# Point mutations in a minibinder against a lipocalin-like protein

The starting design is a 63-residue helical minibinder, modeled with its third and fourth helices against a lipocalin-like domain-containing protein from Phocaeicola coprophilus. All structures and binding outcomes here are computed predictions, not experimental measurements.

Target sequence: MKLKNLFAMTTIALSLIACSSNEPSDPAMEAAKAVANNYEGTFKMYVMNNNVGESAMTVQIKDQKDGKVSLEIPETGSGSMVMSAFSLTDVLVTQNGENYTLSKADTSLVAGNTNLKIQDFTGTVSGSNAQFKMSVTPGSMPMAITCEFTTTQ

Starting binder sequence: DLLEELAGLSPEEVAAALRREGVDPAEIYDEVLERPDFTQEQKERLVVGMAMEYFRRLREEAQ

Structure prediction before any mutation:
């Protein structure tokens, strides 16, 4: 849906600013397409700055076809610190030259049978390289796990 | 003092002790962080042990 209808001098400018765009060559649509790929790398988990687990994995960034992407994060960790696979949806992508910034407001989701609170998500993509981090709080845990993914160099 | 005994343990040993005593990590978390006599390293080891025990409980509930 495009919002391009303008009814007065003051409302014309406001309507253009508020316009949501899904047109061909929409920057958000092109950015989502550009970053969609499989990224091989290492997922690290920290509790109070202590590394509590590392997993080699492939994270898939999927184009949602609405100017946003989803991150498909497989099961992570080992031993006693295993998190179920989950999908972080509706991630925004902004292009700055050859670099793309991924962003997502704090949210909650279900991974397997566990609620996850996701906070402080940030990410970047440049070519075949991706990096992101977030704080994940499973269930009612009193502390968060800091998660970082970095493509293998 | 239970917390002092836990502070001398590895994270794995802390998790096992919390499991054995039936202590919910959420009940002691704030006290651990606020203990002025614990070093930062001791607090970190305790919190890692609490996280390990919490994950064990989550997996057990899913089975």
């Amino acid at each position: 849906m495009k919002l391009k209808n303008l009814f007065a001098m003051t409302t014309i400018a406001l309507s253009l600013i508020a316009c949501s765009s899904n047109e061909p060559s929409d920057p958000a649509m092109e950015a989502a397409k550009a970053v969609a790929n499989n990224y091989e790398g290492t997922f690290k988990m920290y509790v109070m700055n202590n590394n509590v687990g590392e997993s080699a994995m492939t994270v898939q960034i999927k184009d949602q076809k609405d100017g946003k992407v989803s991150l498909e994060i497989p099961e992570t960790g080992s031993g006693s610190m295993v998190m179920s696979a989950f999908s972080l949806t509706d991630v925004l992508v902004t292009q700055n030259g050859e670099n793309y910034t991924l962003s997502k407001a704090d949210t909650s989701l279900v991974a397997g049978n566990t609620n996850l609170k996701i906070q402080d998500f940030t990410g970047t993509v440049s070519g075949s390289n991706a990096q992101f981090k977030m704080s994940v709080t499973p269930g009612s845990m009193p502390m968060a796990i800091t998660c970082e993914f970095t493509t293998t160099q | 003092d239970l917390l002092e005994e836990l502070a001398g343990l590895s994270p794995e040993e802390v998790a096992a002790a919390l499991r054995r005593e039936g202590v919910d990590p959420a009940e002691i978390y704030d006290e651990v962080l606020e203990r002025p006599d614990f070093t930062q390293e001791q607090k970190e080891r305790l919190v890692v042990g609490m996280a390990m025990e919490y994950f064990r409980r989550l997996r057990e509930e899913a089975q």

Helix 4 supplies most of the interface. Binder E44, V47, V48 and A51 lie against a patch formed by target V47, M48, N50 and V52. Further along, binder M52, Y54, F55, L58 and R59 meet a largely loop-built, methionine-rich surface that includes target M81, M83 and M141. From helix 3, binder A26 and Y29 rest on target P142, while binder L33 touches target M48.

Each round makes one mutation in the parent sequence, meaning the best design so far.

## Round 1: R59Q

The modeled complex suggests that R59Q leaves binding about unchanged, and the parent is retained. Binder R59, near the end of helix 4, lies against target S80, whereas glutamine only grazes target S80 and V82. The arginine's charge and loop contact therefore appear to contribute little.

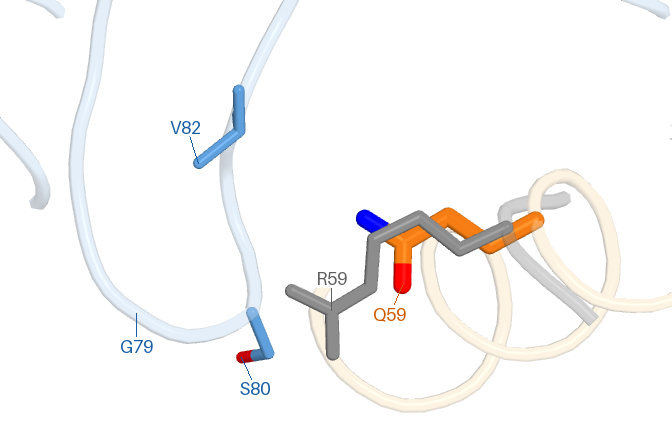
R59Q near target G79, S80 and V82, with the old side chain in gray, the new one in orange and target residues in blue. Here and below, any dashes link polar atoms that lie close in one sampled model; only those that persist from model to model count as bonds in the text.

## Round 2: V48F

The predicted binding outcome for V48F, relative to the parent, is a loss. Binder V48 fits against target strand residues V47, N50 and V52. Phenylalanine keeps only the latter two, and binder E44 loses its hydrogen bond to target N50. The ring may fit this patch poorly enough to disturb the neighboring polar contact.

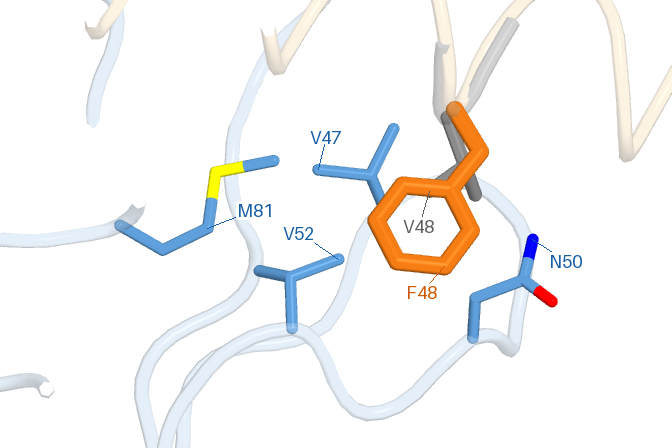
V48F with target V47, N50, V52 and M81.

## Round 3: Y29M

The Y29M variant is expected to lose affinity for the target. At this helix 3 position, both side chains contact target P142 and M143, so the partners alone do not explain the result. Aromatic rings often stack well on proline, which a flexible methionine may be unable to match.

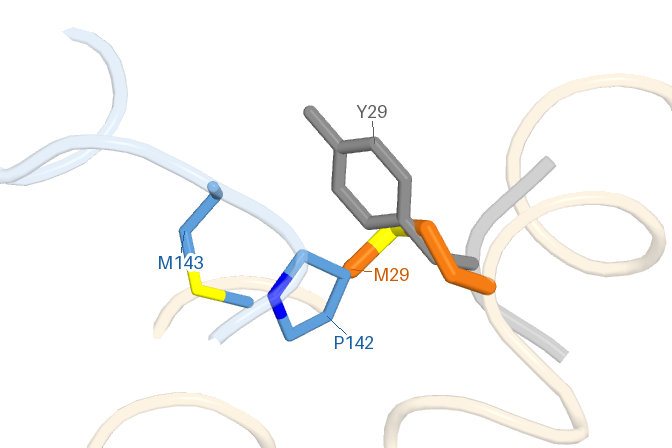
Y29M beside target P142 and M143.

## Round 4: A51M

Judged against the parent sequence, the A51M variant's modeled hold on the target is far looser. Binder A51, in the middle of helix 4, touches target V47. Methionine additionally reaches target V52, M81 and M141, but binder V48 loses contact with target V47. The longer side chain probably crowds a closely fitted site and props the helix away from the strand.

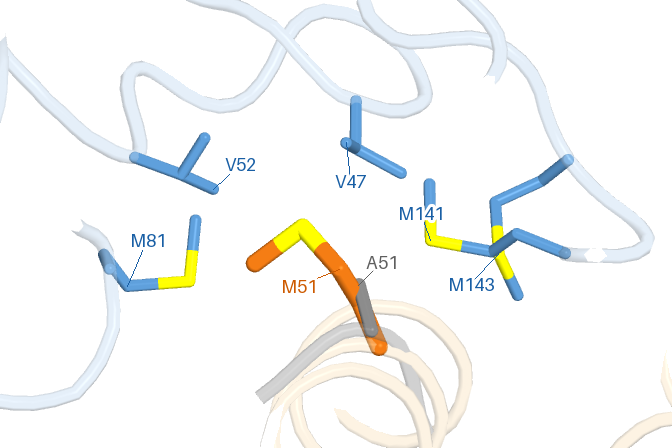
A51M among target V47, V52, M81, M141 and M143.

## Round 5: V48Y

The V48Y variant brings no predicted gain or loss, so the parent stands. Like phenylalanine, tyrosine contacts target N50 and V52 and gives up target V47. Binder E44 again loses its side-chain hydrogen bond to target N50, but now bonds to target N49 and, through its own backbone, to target N50. These replacements may offset the cost of the ring.

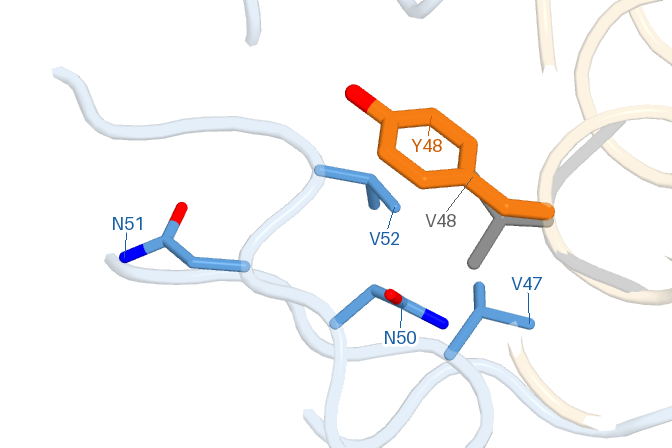
V48Y with target V47, N50, N51 and V52.

## Round 6: V47T

In the modeled complex, V47T neither tightens nor loosens binding appreciably, and it is not adopted. Binder V47 sits against target M48 and M143. Threonine keeps both and adds target V47, while binder R59 leaves target S80. The similar size and branching of the two side chains probably explain why a hydroxyl is tolerated.

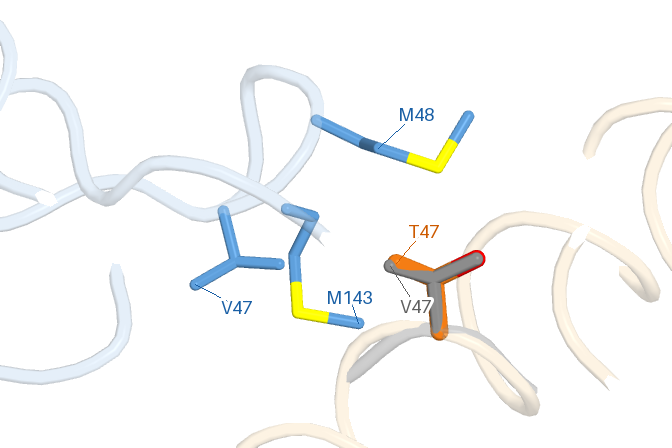
Binder mutation V47T beside target V47, M48 and M143.

## Round 7: E44R

Compared with the parent, the computed outcome for E44R is a loss of binding. Binder E44, early in helix 4, lies along target M48 and hydrogen-bonds to target N50. Arginine touches that asparagine but retains neither original interaction. A plausible reason is that glutamate can accept a hydrogen bond from the amide, whereas the arginine side chain only donates.

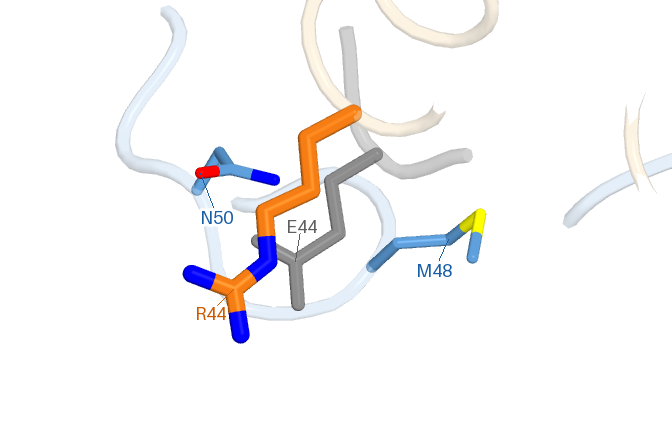
E44R near target M48 and N50.

## Round 8: E44F

The E44F variant is predicted to lose a great deal of affinity. Phenylalanine rests on target N50 without the hydrogen bond or the contact with target M48. The changes also spread along the helix: binder V48 separates from target V47 and N50, and binder A51 from target V47. This wider disruption may explain why the ring fares worse than arginine.

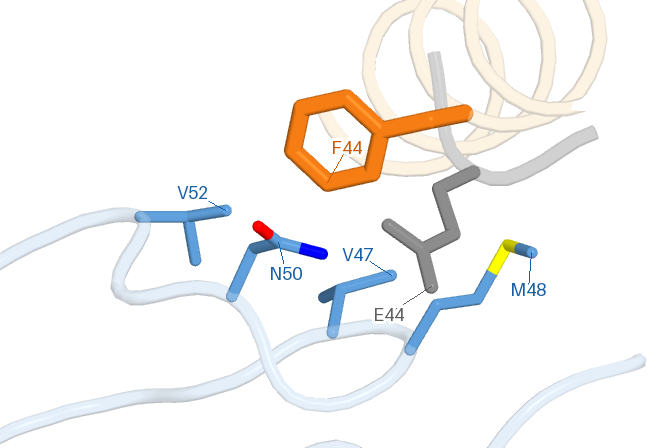
E44F with target V47, M48, N50 and V52.

## Round 9: A26L

With A26L, the predicted hold on the target is looser than the parent's. Binder A26 in helix 3 touches target P142, and leucine extends to target S140 as well. Meanwhile, binder L33 leaves target M48, and binder Y54 loses hydrogen bonds to the target's S140 side chain and M141 backbone. The added bulk seems to shift how both helices sit.

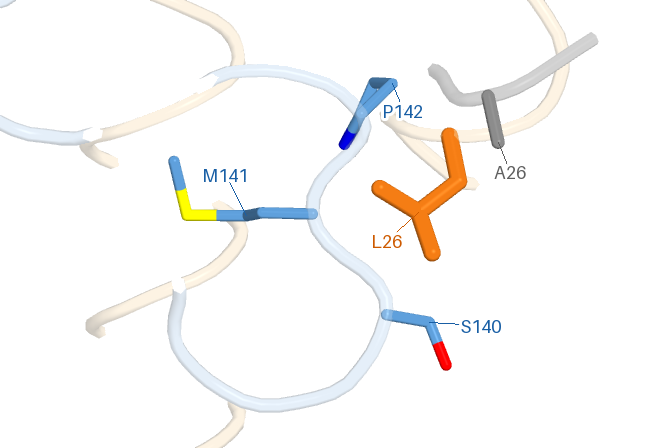
A26L beside target S140, M141 and P142.

## Round 10: E44H

The E44H variant is dropped, with weaker predicted binding. Histidine preserves the contact with target M48 but not the hydrogen bond to target N50, and binder V48 loses target V47. Arginine, phenylalanine and histidine all forfeit that bond and all fall behind glutamate, which suggests that packing alone is insufficient here.

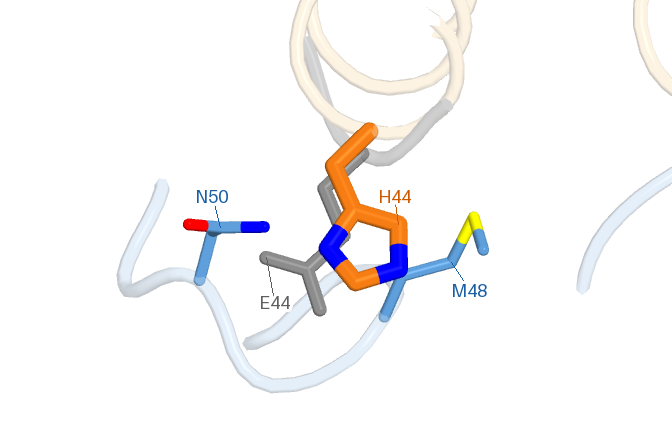
E44H near target M48 and N50.

## Round 11: V48I

The modeled complex suggests that V48I tightens binding, and this variant becomes the parent sequence. Isoleucine keeps all of valine's partners: target V47, N50 and V52. Elsewhere, binder L33 loses target M48 and binder A51 loses target V47, so the gain is not evident from the contacts. One extra carbon on a branched side chain may fill the patch more snugly, while preserving the contact with target V47 that both rings surrender.

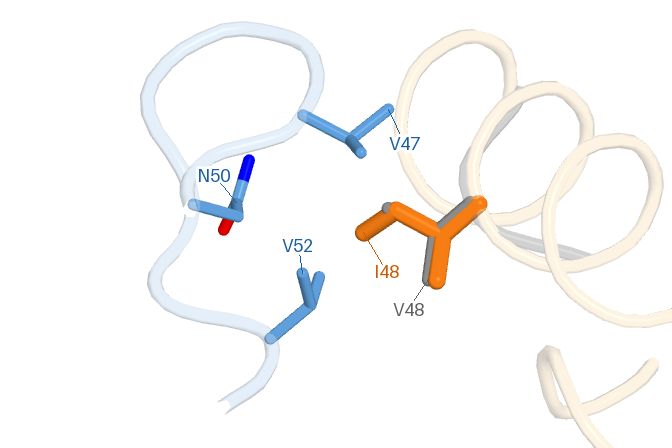
V48I against target V47, N50 and V52.

## Round 12: M50V

Against the parent carrying V48I, the predicted binding outcome for M50V is a loss. Binder M50 in helix 4 contacts target M143, as does its replacement, and binder A51 picks up the same partner. These contacts offer no clear cause. Valine's shorter reach or lower helix propensity could be responsible.

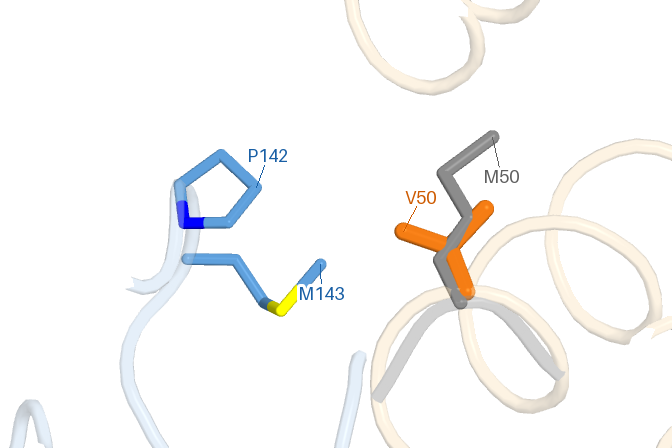
M50V beside target P142 and M143.

## Round 13: F55M

The F55M variant is expected to gain affinity, and the mutation joins V48I in the parent. Binder F55 occupies a hydrophobic cluster of target M81, V82, M83, P138, M141 and I145. Methionine keeps all but target V82. Around it, binder A51 regains target V47, binder M52 reaches target S80 and binder R59 meets target V82. A flexible nonpolar chain may conform to the cluster better than a rigid ring, letting the helix settle.

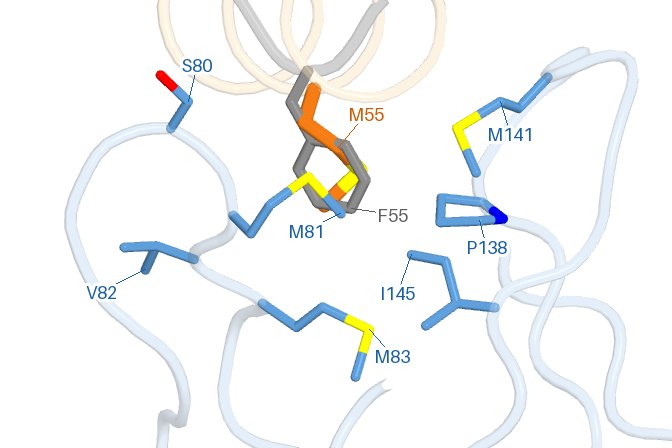
F55M among target S80, M81, V82, M83, P138, M141 and I145.

## Round 14: A62G

Judged against the parent, the A62G variant's computed hold is neither firmer nor looser, and alanine stays. Binder A62 only brushes target N113, and glycine makes no lasting target contact. So close to the binder's C terminus, the methyl group appears to matter little.

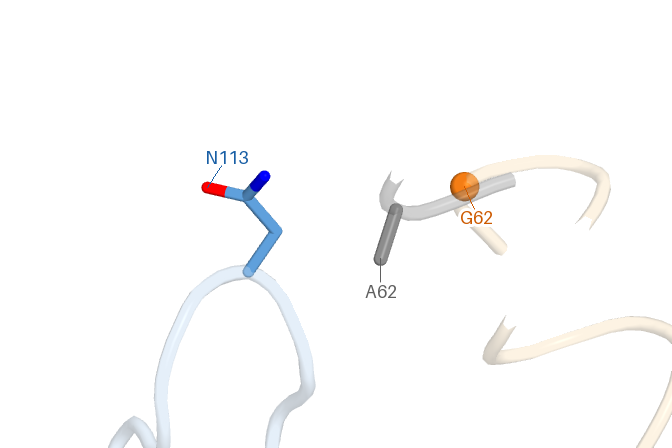
A62G near target N113.

## Round 15: M55R

The M55R variant is discarded, as it is predicted to bind far worse. Arginine retains target M81, P138 and M141 and hydrogen-bonds to the backbone of target V82, but loses target M83 and I145. Binder M52 also leaves target M81. Placing a charge in this nonpolar cluster probably costs more than is recovered, even with further hydrogen bonds from binder Y54 to target S140 and from the binder A62 backbone to target N113.

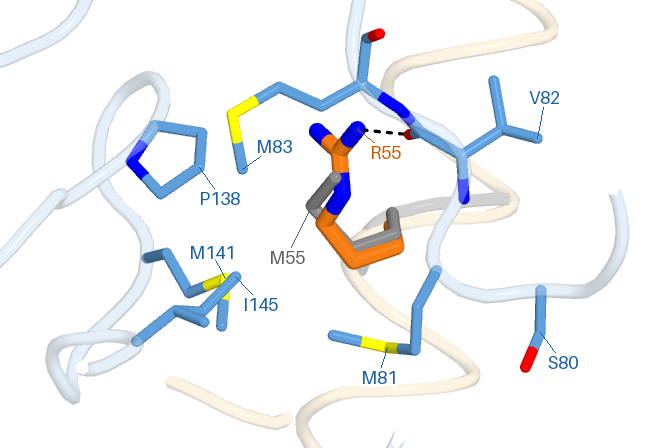
M55R among target S80, M81, V82, M83, P138, M141 and I145.

## Round 16: L58S

The modeled complex indicates that L58S loosens binding relative to the parent. Binder L58, late in helix 4, covers target T114 and P138, while serine scarcely reaches the threonine. The lost nonpolar packing likely outweighs a new contact between binder A51 and target M141 and a hydrogen bond between binder Y54 and target S140.

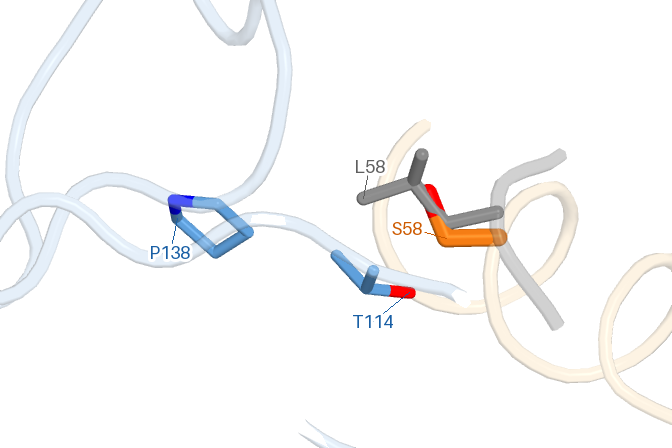
L58S beside target T114 and P138.

## Round 17: Y54T

The predicted binding outcome for Y54T is a gain over the parent, and the mutation is kept. Binder Y54 lies against target S140 and M141 and hydrogen-bonds to their backbones, whereas threonine retains only the packing with target M141. Binder A26 also loses target P142, and binder M55 loses target I145.

In exchange, binder A51 meets target M141, binder L58 meets target G139, and the backbone of binder A62 hydrogen-bonds to target N113. The smaller side chain may allow the end of helix 4 to lie closer to these loops.

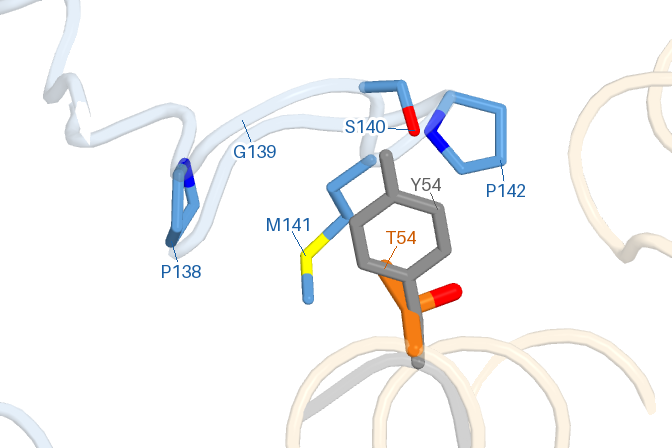
Y54T with target P138, G139, S140, M141 and P142.

## The final design

The best design carries V48I, Y54T and F55M. It is predicted to bind far better than the starting design, and its interface is modeled with confidence.

Final binder sequence: DLLEELAGLSPEEVAAALRREGVDPAEIYDEVLERPDFTQEQKERLVIGMAMETMRRLREEAQ

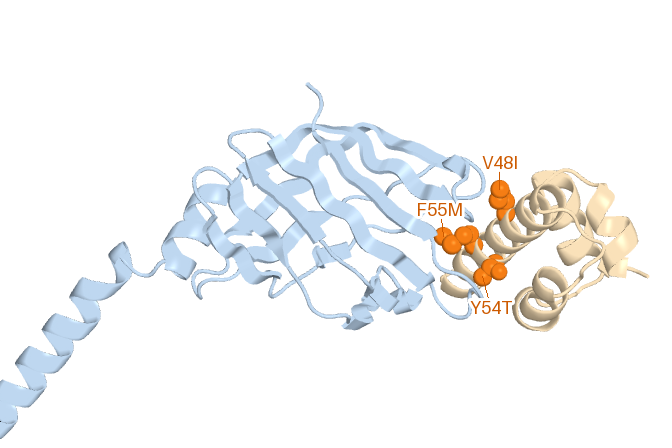
The final complex, with the target in pale blue, the binder in pale orange and the side chains changed by V48I, Y54T and F55M as orange spheres.

## What this target wants from a binder

The predictions favor a mostly nonpolar face on helix 4, with side chains sized to their sites. At binder position 48 they favor isoleucine against the target's strands, where aromatic rings offer no benefit. At position 55 they favor methionine in the cluster around target M81, M83, P138 and M141. Between these, alanine at 51 and threonine at 54 appear to permit a close approach, while leucine at 58 covers target T114 and P138.

The best-supported polar contact is the hydrogen bond between binder E44 and target N50. Near target P142 and M143, the predictions prefer binder Y29 to methionine, M50 to valine and A26 to leucine. Binder positions 47, 59 and 62 tolerate threonine, glutamine and glycine, respectively.

The changes most worth avoiding are phenylalanine at binder position 44, a long side chain at 51 and a positive charge at 55, which give the largest predicted losses. Extra contacts or hydrogen bonds do not by themselves improve predicted binding, which seems to depend more on how well the whole helix sits against the target.